Interviewer: The target is the BTB domain of human KCTD7. What is the site like?

Designer: It is a mostly helical surface with adjoining loops, mixing nonpolar and aromatic side chains with several charged ones.

Interviewer: The binder is a nanobody, and numbering runs sequentially along each chain, without an antibody scheme.

Target sequence: EVVPLNIGGAHFTTRLSTLRCYEDTMLAAMFSGRHYIPTDSEGRYFIDRDGTHFGDVLNFLRSGDLPPRERVRAVYKEAQYYAIGPLLEQLENMQPLKG

Starting nanobody: EVQLLESGGGEVQPGGSLRLSCAASGFTFSKSFMSWYRQAPGKQREWVSTITYLGTTYYAESVKGRFTISRDNAKNTLYLQMSSLRAEDTAVYYCAKLGLSRGPGGGYTPLLEYWGQGTLVTVKP

Here is the predicted structure of the unmutated complex.
């Protein structure tokens, strides 16, 4: 099933299975059928977050791809919000977050 | 209507402990992701910890090993056990959840997150 998204004005299209591939995440919960997600005027599911780095989040969910170093902190903020544990763990092992 | 009421803040010496509570109502607590955030004077609000509805926990690097998030679904209460407190932990601590709302024209409208009023934690220098 294809899902059209609007993340703070940034538009994305992905499969429902991508959004739900890790079951204990905010994205999986939001698209589980237990919650109504409002839509924008063109029918896209709306999440009121900065969407600038959501493409990086989706690429991780699609194929495990990680962002380049300069975007790690920004993607980490979004991984925190969506509670994407596998992404948090990977980013914590990358500069600049690795201590 | 979603309500989040934090409590348990106060003054504490460095190395001390506090337990924060957040009483929740107006939504299905047991099926919600819950988080703690904090905001020090003059700084942006920062993420502290999240607990999923399945009980998995995540922590900011600055608090790992010192703070423990937990939930009691029977009491609709979120907790943050803080130990080994430091001066840099001084902040207003907020309980948070992602909200659902009806859109325009009798549908649902988007909400970003629901926040409590906060509880002040002061760690003396």

How does it sit on the target?

Designer: It has no reliable predicted placement. Every structure and outcome here is computed, and none has been confirmed by experiment. Each trial alters the best design so far, the working design, and is judged against it.

Interviewer: The first trial is Thr52→Lys + Tyr58→Leu, both in CDR2. What happens?

Designer: Predicted binding stays just as poor. The pair adds a positive charge and removes an aromatic ring, but neither version settles on the target, so there are no contacts to compare. The starting sequence remains the working design.

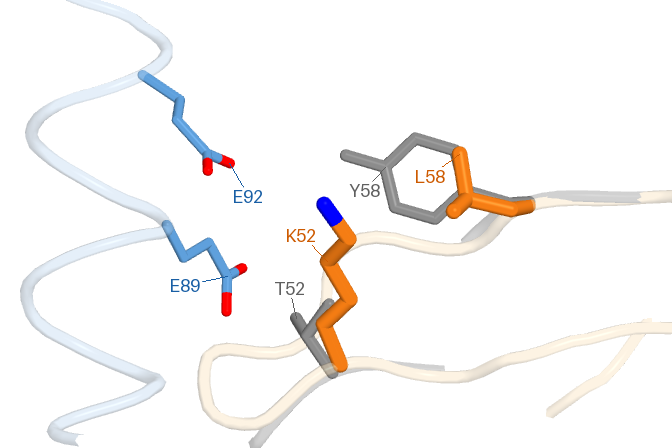
Thr52→Lys + Tyr58→Leu near target Glu89 and Glu92, with the old binder overlaid on the new pose, old side chains gray, new ones orange and target residues blue. In every panel, a dashed line is a polar contact in that particular model; only those that persist from model to model count as bonds in the text.

Interviewer: What about Tyr53→Gln + Leu100→Ser?

Designer: Again, predicted binding is no better and no worse. An aromatic residue in CDR2 and a nonpolar one in CDR3 become smaller and more polar, and the placement stays uncertain. Neither change is kept.

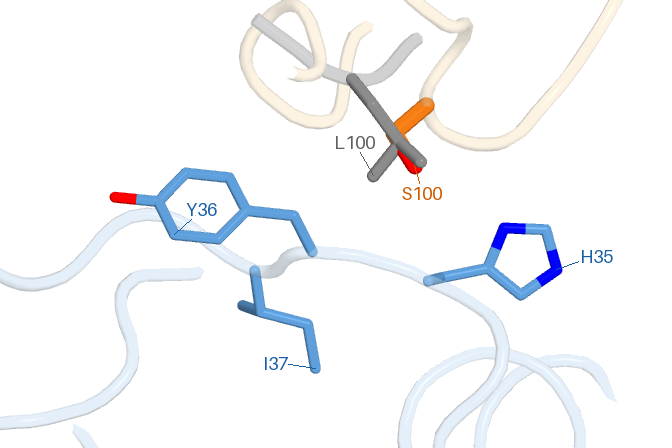
Leu100→Ser with target His35, Tyr36 and Ile37.

Interviewer: And Glu113→Asp, in CDR3?

Designer: That is predicted to improve binding greatly. The nanobody now takes a definite position, with its Asp113 forming a salt bridge to target Arg49 while hydrogen bonding to and resting against target Tyr81. Aspartate has glutamate's charge but is one methylene shorter, so the gain probably comes from where the carboxylate is held. This becomes the working design.

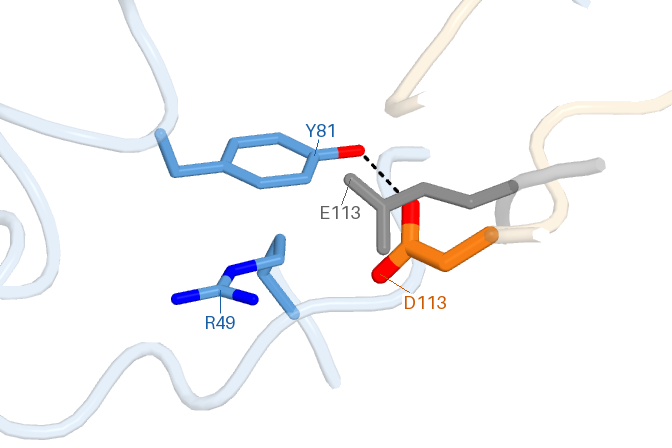
Glu113→Asp with target Arg49 and Tyr81.

Interviewer: What does Asp113→Tyr do at the same position?

Designer: It is predicted to impair binding severely, leaving no dependable pose. Tyrosine is bulky and neutral, so it cannot replace the salt bridge to target Arg49. Taken with the glutamate result, this suggests that both charge and short reach matter. Asp113 stays.

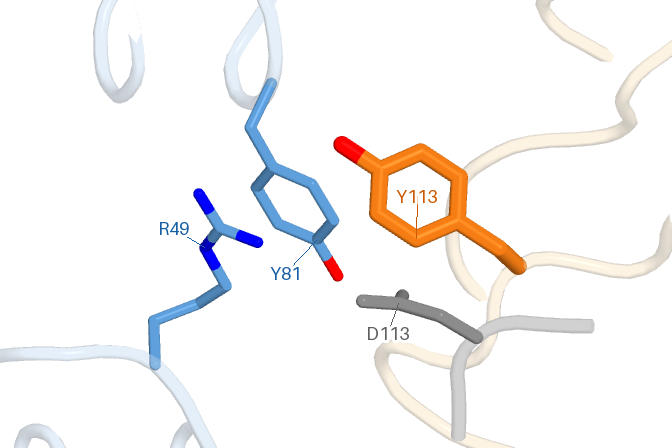
Asp113→Tyr with target Arg49 and Tyr81.

Interviewer: How does Thr56→Lys fare in CDR2?

Designer: The change is predicted to impair binding and is dropped. Thr56 hydrogen bonds to target Asp24, whereas lysine only lies against it, forming no salt bridge despite the opposite charge. Other contacts shift too: binder Arg102 gains a hydrogen bond to target His35, while binder Leu98 and Leu100 lose their packing against target Tyr81 and His35, respectively. A well-placed hydroxyl seems more useful here than a long cation.

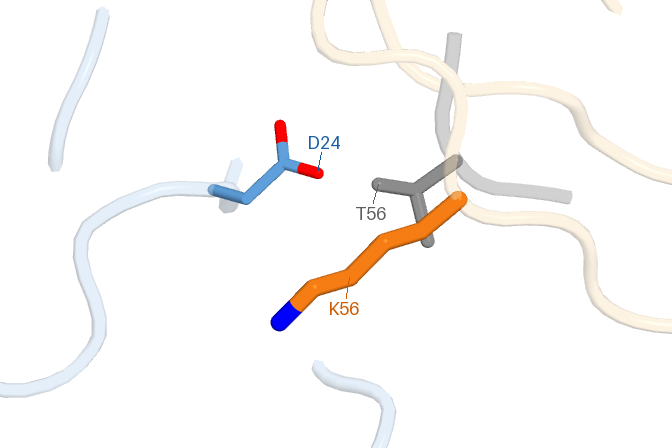
Thr56→Lys beside target Asp24.

Interviewer: Next is Leu54→Tyr + Tyr59→Lys, also in CDR2.

Designer: Together they are predicted to impair binding badly. Leu54 had rested on target Asp24 and binder Tyr59 had grazed target Glu92; afterward the placement is unreliable. The larger ring may fit poorly, but the two effects cannot be separated. Both changes are discarded.

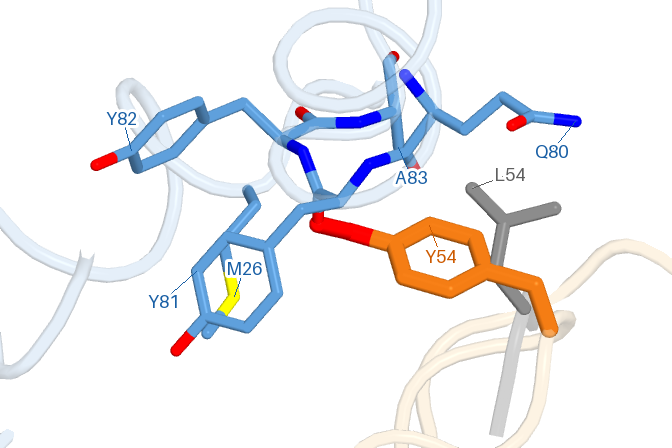
Leu54→Tyr, with the old binder overlaid on the new pose, near target Met26, Gln80, Tyr81 and Tyr82.

Interviewer: What about Thr52→His alone?

Designer: Binding is predicted to be greatly impaired. This CDR2 threonine both hydrogen bonds to target Asp24 and sits against it, and with histidine the nanobody has no clear position. Histidine can also donate a hydrogen bond, so its size or geometry is the likelier problem. Thr52 is retained.

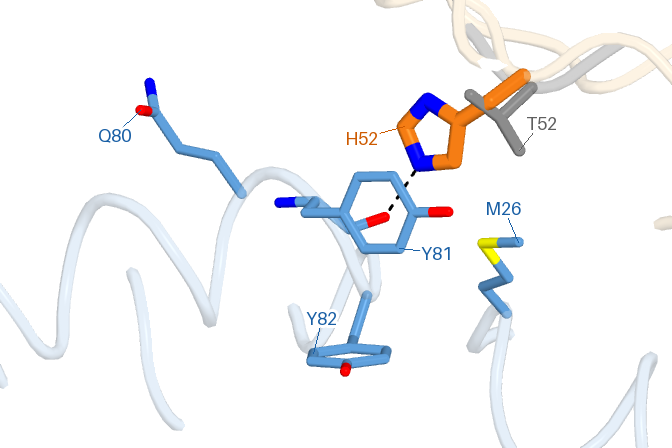
Thr52→His, with the old binder overlaid on the new pose, near target Met26, Gln80, Tyr81 and Tyr82.

Interviewer: And Phe33→Trp + Leu54→Arg?

Designer: This pair is predicted to impair binding sharply and is set aside. Phe33, in CDR1, nestles among target Thr25, Met26, Ala29 and Ala83, while binder Leu54 meets target Asp24. No trustworthy pose survives the changes. Tryptophan might overfill that largely nonpolar patch, though the arginine could equally be responsible.

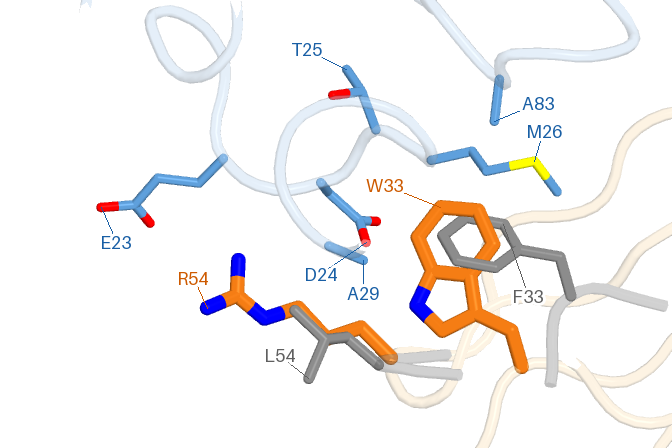
Phe33→Trp + Leu54→Arg with target Asp24, Thr25, Met26, Ala29 and Ala83.

Interviewer: What happens with Thr52→Lys by itself, on the present working design?

Designer: It is predicted to impair binding heavily. The arrangement that held binder Thr52 against target Asp24 is lost, even though lysine could in principle pair with that acid. Histidine and lysine are both larger than threonine, which suggests there is room only for a compact hydrogen bonding group. Threonine stays.

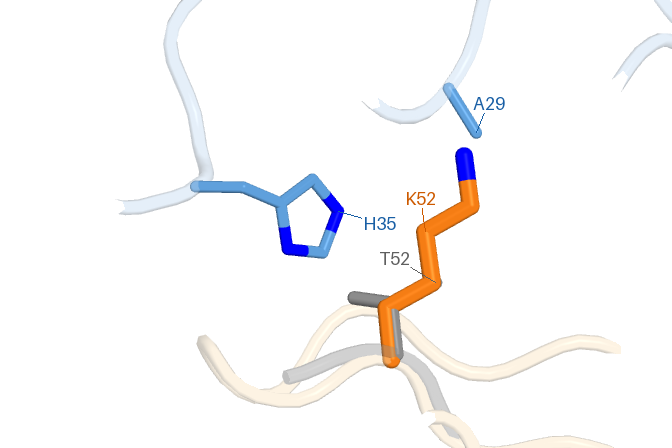
Thr52→Lys, with the old binder overlaid on the new pose, near target Ala29 and His35.

Interviewer: How about Leu54→Phe + Gly99→Ser?

Designer: Predicted binding is much impaired, so neither is adopted. Beforehand, binder Leu54 touches target Asp24, and the backbone of Gly99 in CDR3 hydrogen bonds to target Tyr81. Afterward the placement is uncertain. Both changes add bulk, and replacing glycine also restricts the backbone, so either could disturb the fit.

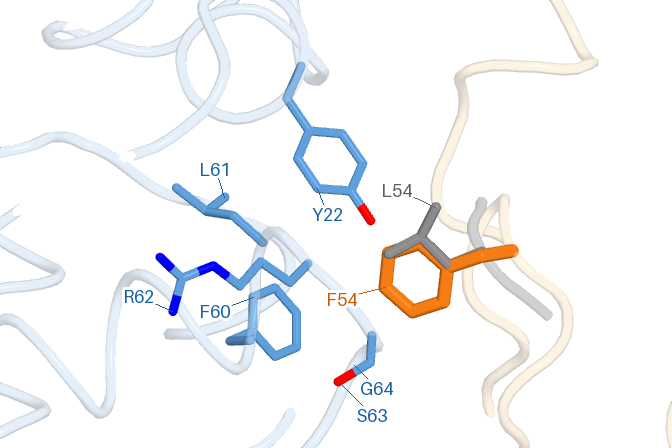
Leu54→Phe, with the old binder overlaid on the new pose, near target Tyr22, Phe60, Leu61 and Arg62.

Interviewer: What comes of Phe33→Tyr + Tyr108→Arg?

Designer: They are predicted to impair binding markedly, with no settled pose. One puts a hydroxyl on the CDR1 ring that faces target Met26 and Ala29. The other replaces a CDR3 ring lying against target Tyr36 and Pro38 with a flexible cation. Added polarity could be costly in either place, and the working design is unchanged.

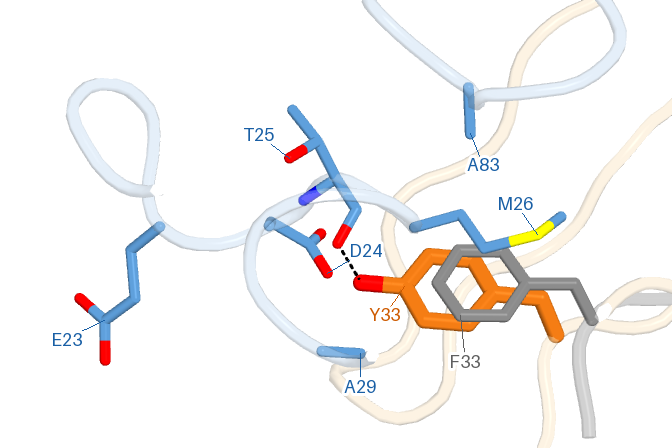
Phe33→Tyr with target Thr25, Met26, Ala29 and Ala83.

Interviewer: And the combination Gly99→Ser + Tyr108→Arg?

Designer: It too is predicted to impair binding greatly. The pose that supported the glycine's backbone bond to target Tyr81, and the tyrosine's packing against target Tyr36 and Pro38, gives way to an uncertain one. Neither CDR3 change has appeared alone, so neither can take the blame. Both are dropped.

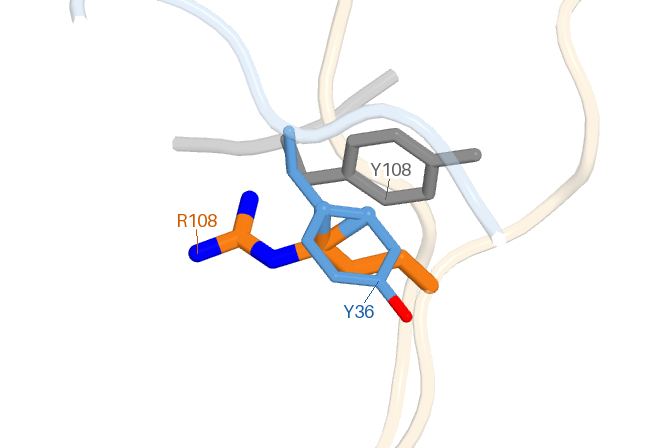
Tyr108→Arg, with the old binder overlaid on the new pose, near target Tyr36.

Interviewer: What about Leu100→Met + Asp113→Tyr, both in CDR3?

Designer: A severe impairment of binding is predicted, and the pair is rejected. Leu100 had leaned on target Met30 and His35, and binder Asp113 had engaged target Arg49 and Tyr81; now no position is convincing. Asp113→Tyr did as much alone, so this says little about methionine.

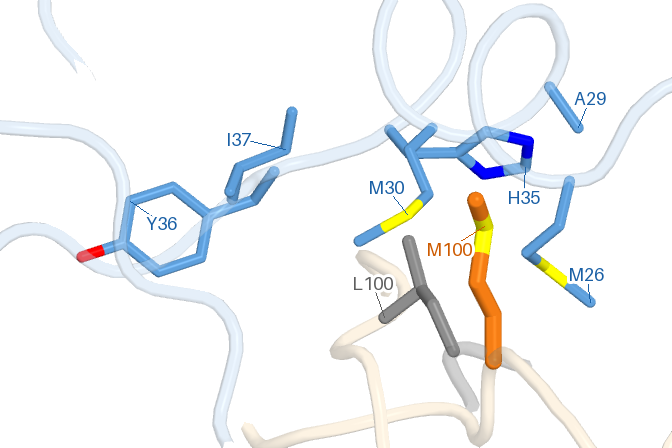
Leu100→Met with target Met26, Ala29, Met30 and His35.

Interviewer: Next comes Leu98→Ile + Arg102→Gln, in the same loop.

Designer: These are predicted to improve binding slightly. Ile98 keeps leucine's contact with target Tyr81 and also reaches target Met26. Binder Arg102 had packed against target His35 and hydrogen bonded to the backbone of target Arg34, but that brought two positive charges close. Glutamine merely brushes His35, giving up the bond while removing the likely repulsion. Either change could explain the gain, and both enter the working design.

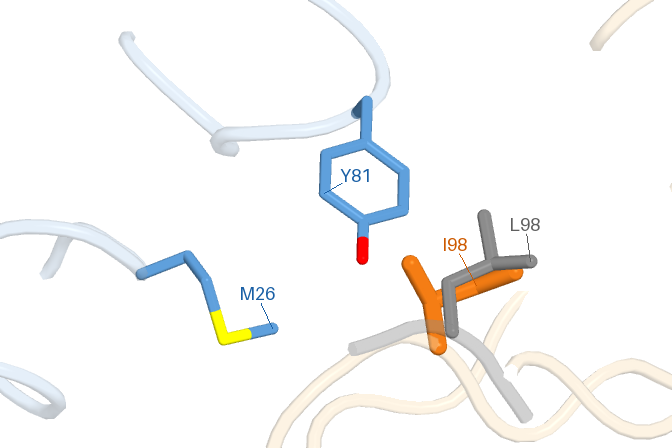
Leu98→Ile with target Met26 and Tyr81.

Interviewer: What does Ile98→Leu + Tyr108→His do?

Designer: The pair is predicted to improve binding and is carried forward. Restored Leu98 touches target Tyr81 but loses target Met26. Binder Tyr108 had by now shifted onto target His35, and histidine lies against both His35 and Tyr36 of the target. The smaller ring may suit that aromatic surface better, although its effect is not separated from the reversal at position 98.

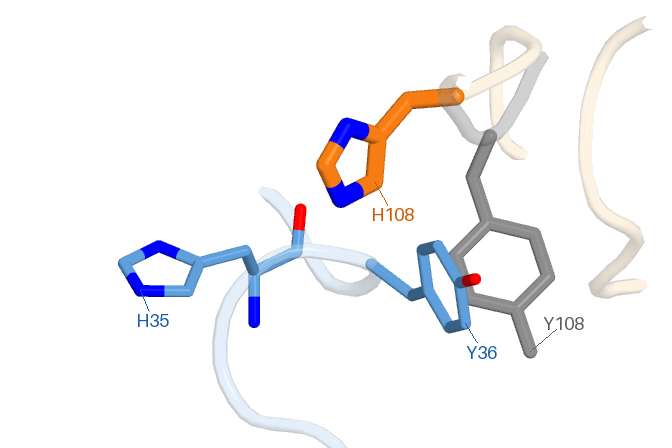
Tyr108→His with target His35 and Tyr36.

Interviewer: And Tyr53→Met + Leu98→Trp?

Designer: That is predicted to impair binding drastically, leaving the placement unresolved. Tyr53 in CDR2 only skimmed target Ala29, while Leu98 in CDR3 sat against target Tyr81. Since leucine and isoleucine both fit, tryptophan may be too large, but the methionine could contribute. Neither is kept.

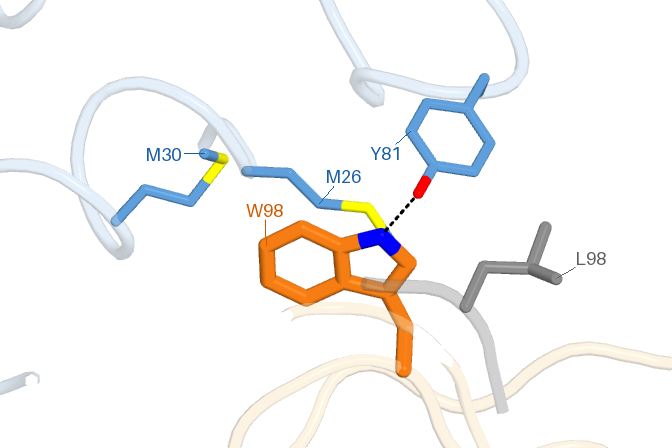
Leu98→Trp with target Met26, Met30 and Tyr81.

Interviewer: How does Gly99→Thr + Gly107→Tyr turn out?

Designer: Binding is predicted to be strongly impaired, with no reliable pose. Gly99 now makes only glancing contact with target Met26 and Tyr81, and binder Gly107 has no consistent partner, so the contacts do not explain the result. CDR3 may need a glycine's flexibility to take its shape. Both glycines stay.

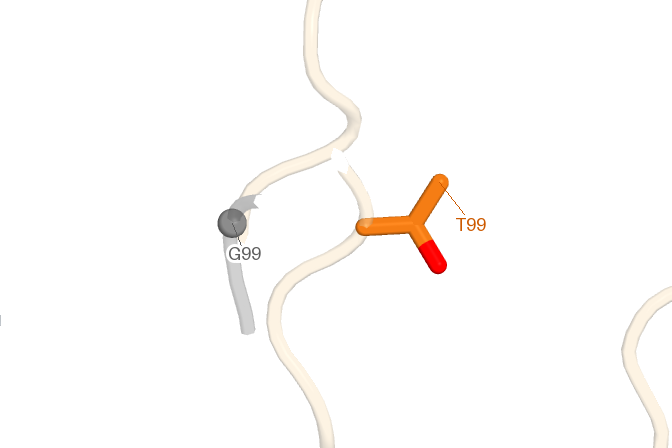
Gly99→Thr, with the old binder overlaid on the new pose and no target residue near enough to draw.

Interviewer: What about Gly99→Ser + His108→Arg?

Designer: These CDR3 changes are predicted to impair binding and are not kept. Ser99 fits against target Met26 and Tyr81 and hydrogen bonds to the latter, while binder Arg108 keeps target Tyr36 but loses His35. Elsewhere, gains include a hydrogen bond from binder Gln102 to target His35, but binder Phe33 loses its contact with target Ala29. The lost ring packing may outweigh the new contacts.

This variant differs from the earlier one with Ser99 and Arg108 only in having Gln102 instead of arginine. It holds a pose where that one did not, which suggests the glutamine helps.

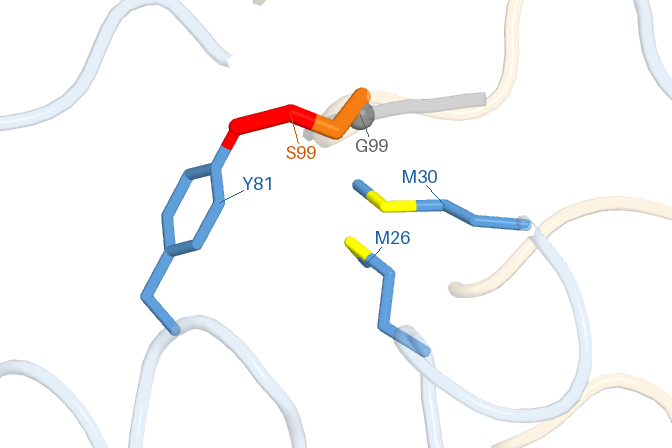
Gly99→Ser with target Met26, Met30 and Tyr81.

Interviewer: Which design is best overall?

Designer: The one carrying Arg102→Gln + Tyr108→His + Glu113→Asp, all in CDR3. Together these are predicted to improve binding greatly over the start, though confidence in the modelled interface is only moderate.

Final sequence: EVQLLESGGGEVQPGGSLRLSCAASGFTFSKSFMSWYRQAPGKQREWVSTITYLGTTYYAESVKGRFTISRDNAKNTLYLQMSSLRAEDTAVYYCAKLGLSQGPGGGHTPLLDYWGQGTLVTVKP

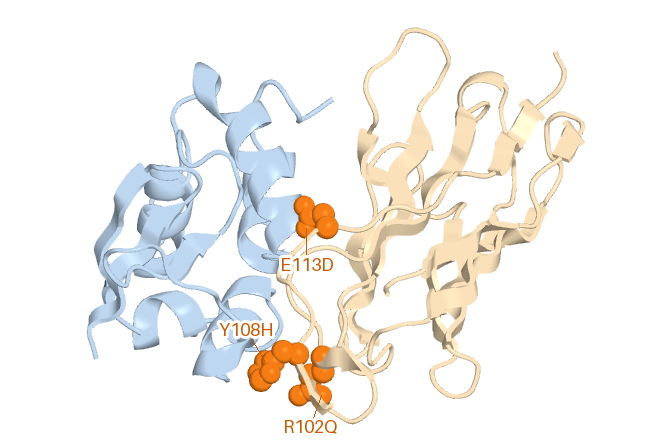
The whole final complex, with the target pale blue, the binder pale orange and side chains that differ from the start as orange spheres.

Interviewer: So what does this target want from a binder?

Designer: The predictions most clearly favor a short acid at binder position 113. In the final model it hydrogen bonds to and rests against target Tyr81, although the earlier salt bridge to target Arg49 no longer appears. They also favor small hydroxyl side chains, binder Thr52 and Thr56, bonding to target Asp24, with binder Leu54 alongside.

Much of the remaining interface is nonpolar or aromatic. Binder Phe33 covers the patch around target Met26, Leu98 meets target Tyr81, Leu100 and Leu111 share target Met30, and His108 lies against target His35 and Tyr36. Binder Trp47 touches target Gln80, and Tyr58 contacts target Gly85 and Leu88. Binder Lys64 forms a salt bridge with target Glu92, though the binder's like-charged Glu61 is close by. A neutral residue seems preferable at binder position 102, near target Arg34.

The predictions argue against glutamate or tyrosine at binder position 113, histidine or lysine at 52, and lysine at 56. More tentatively, since these changes came only in pairs, they disfavor larger side chains at 33, 54 and 98, arginine at 108, and replacing Gly99.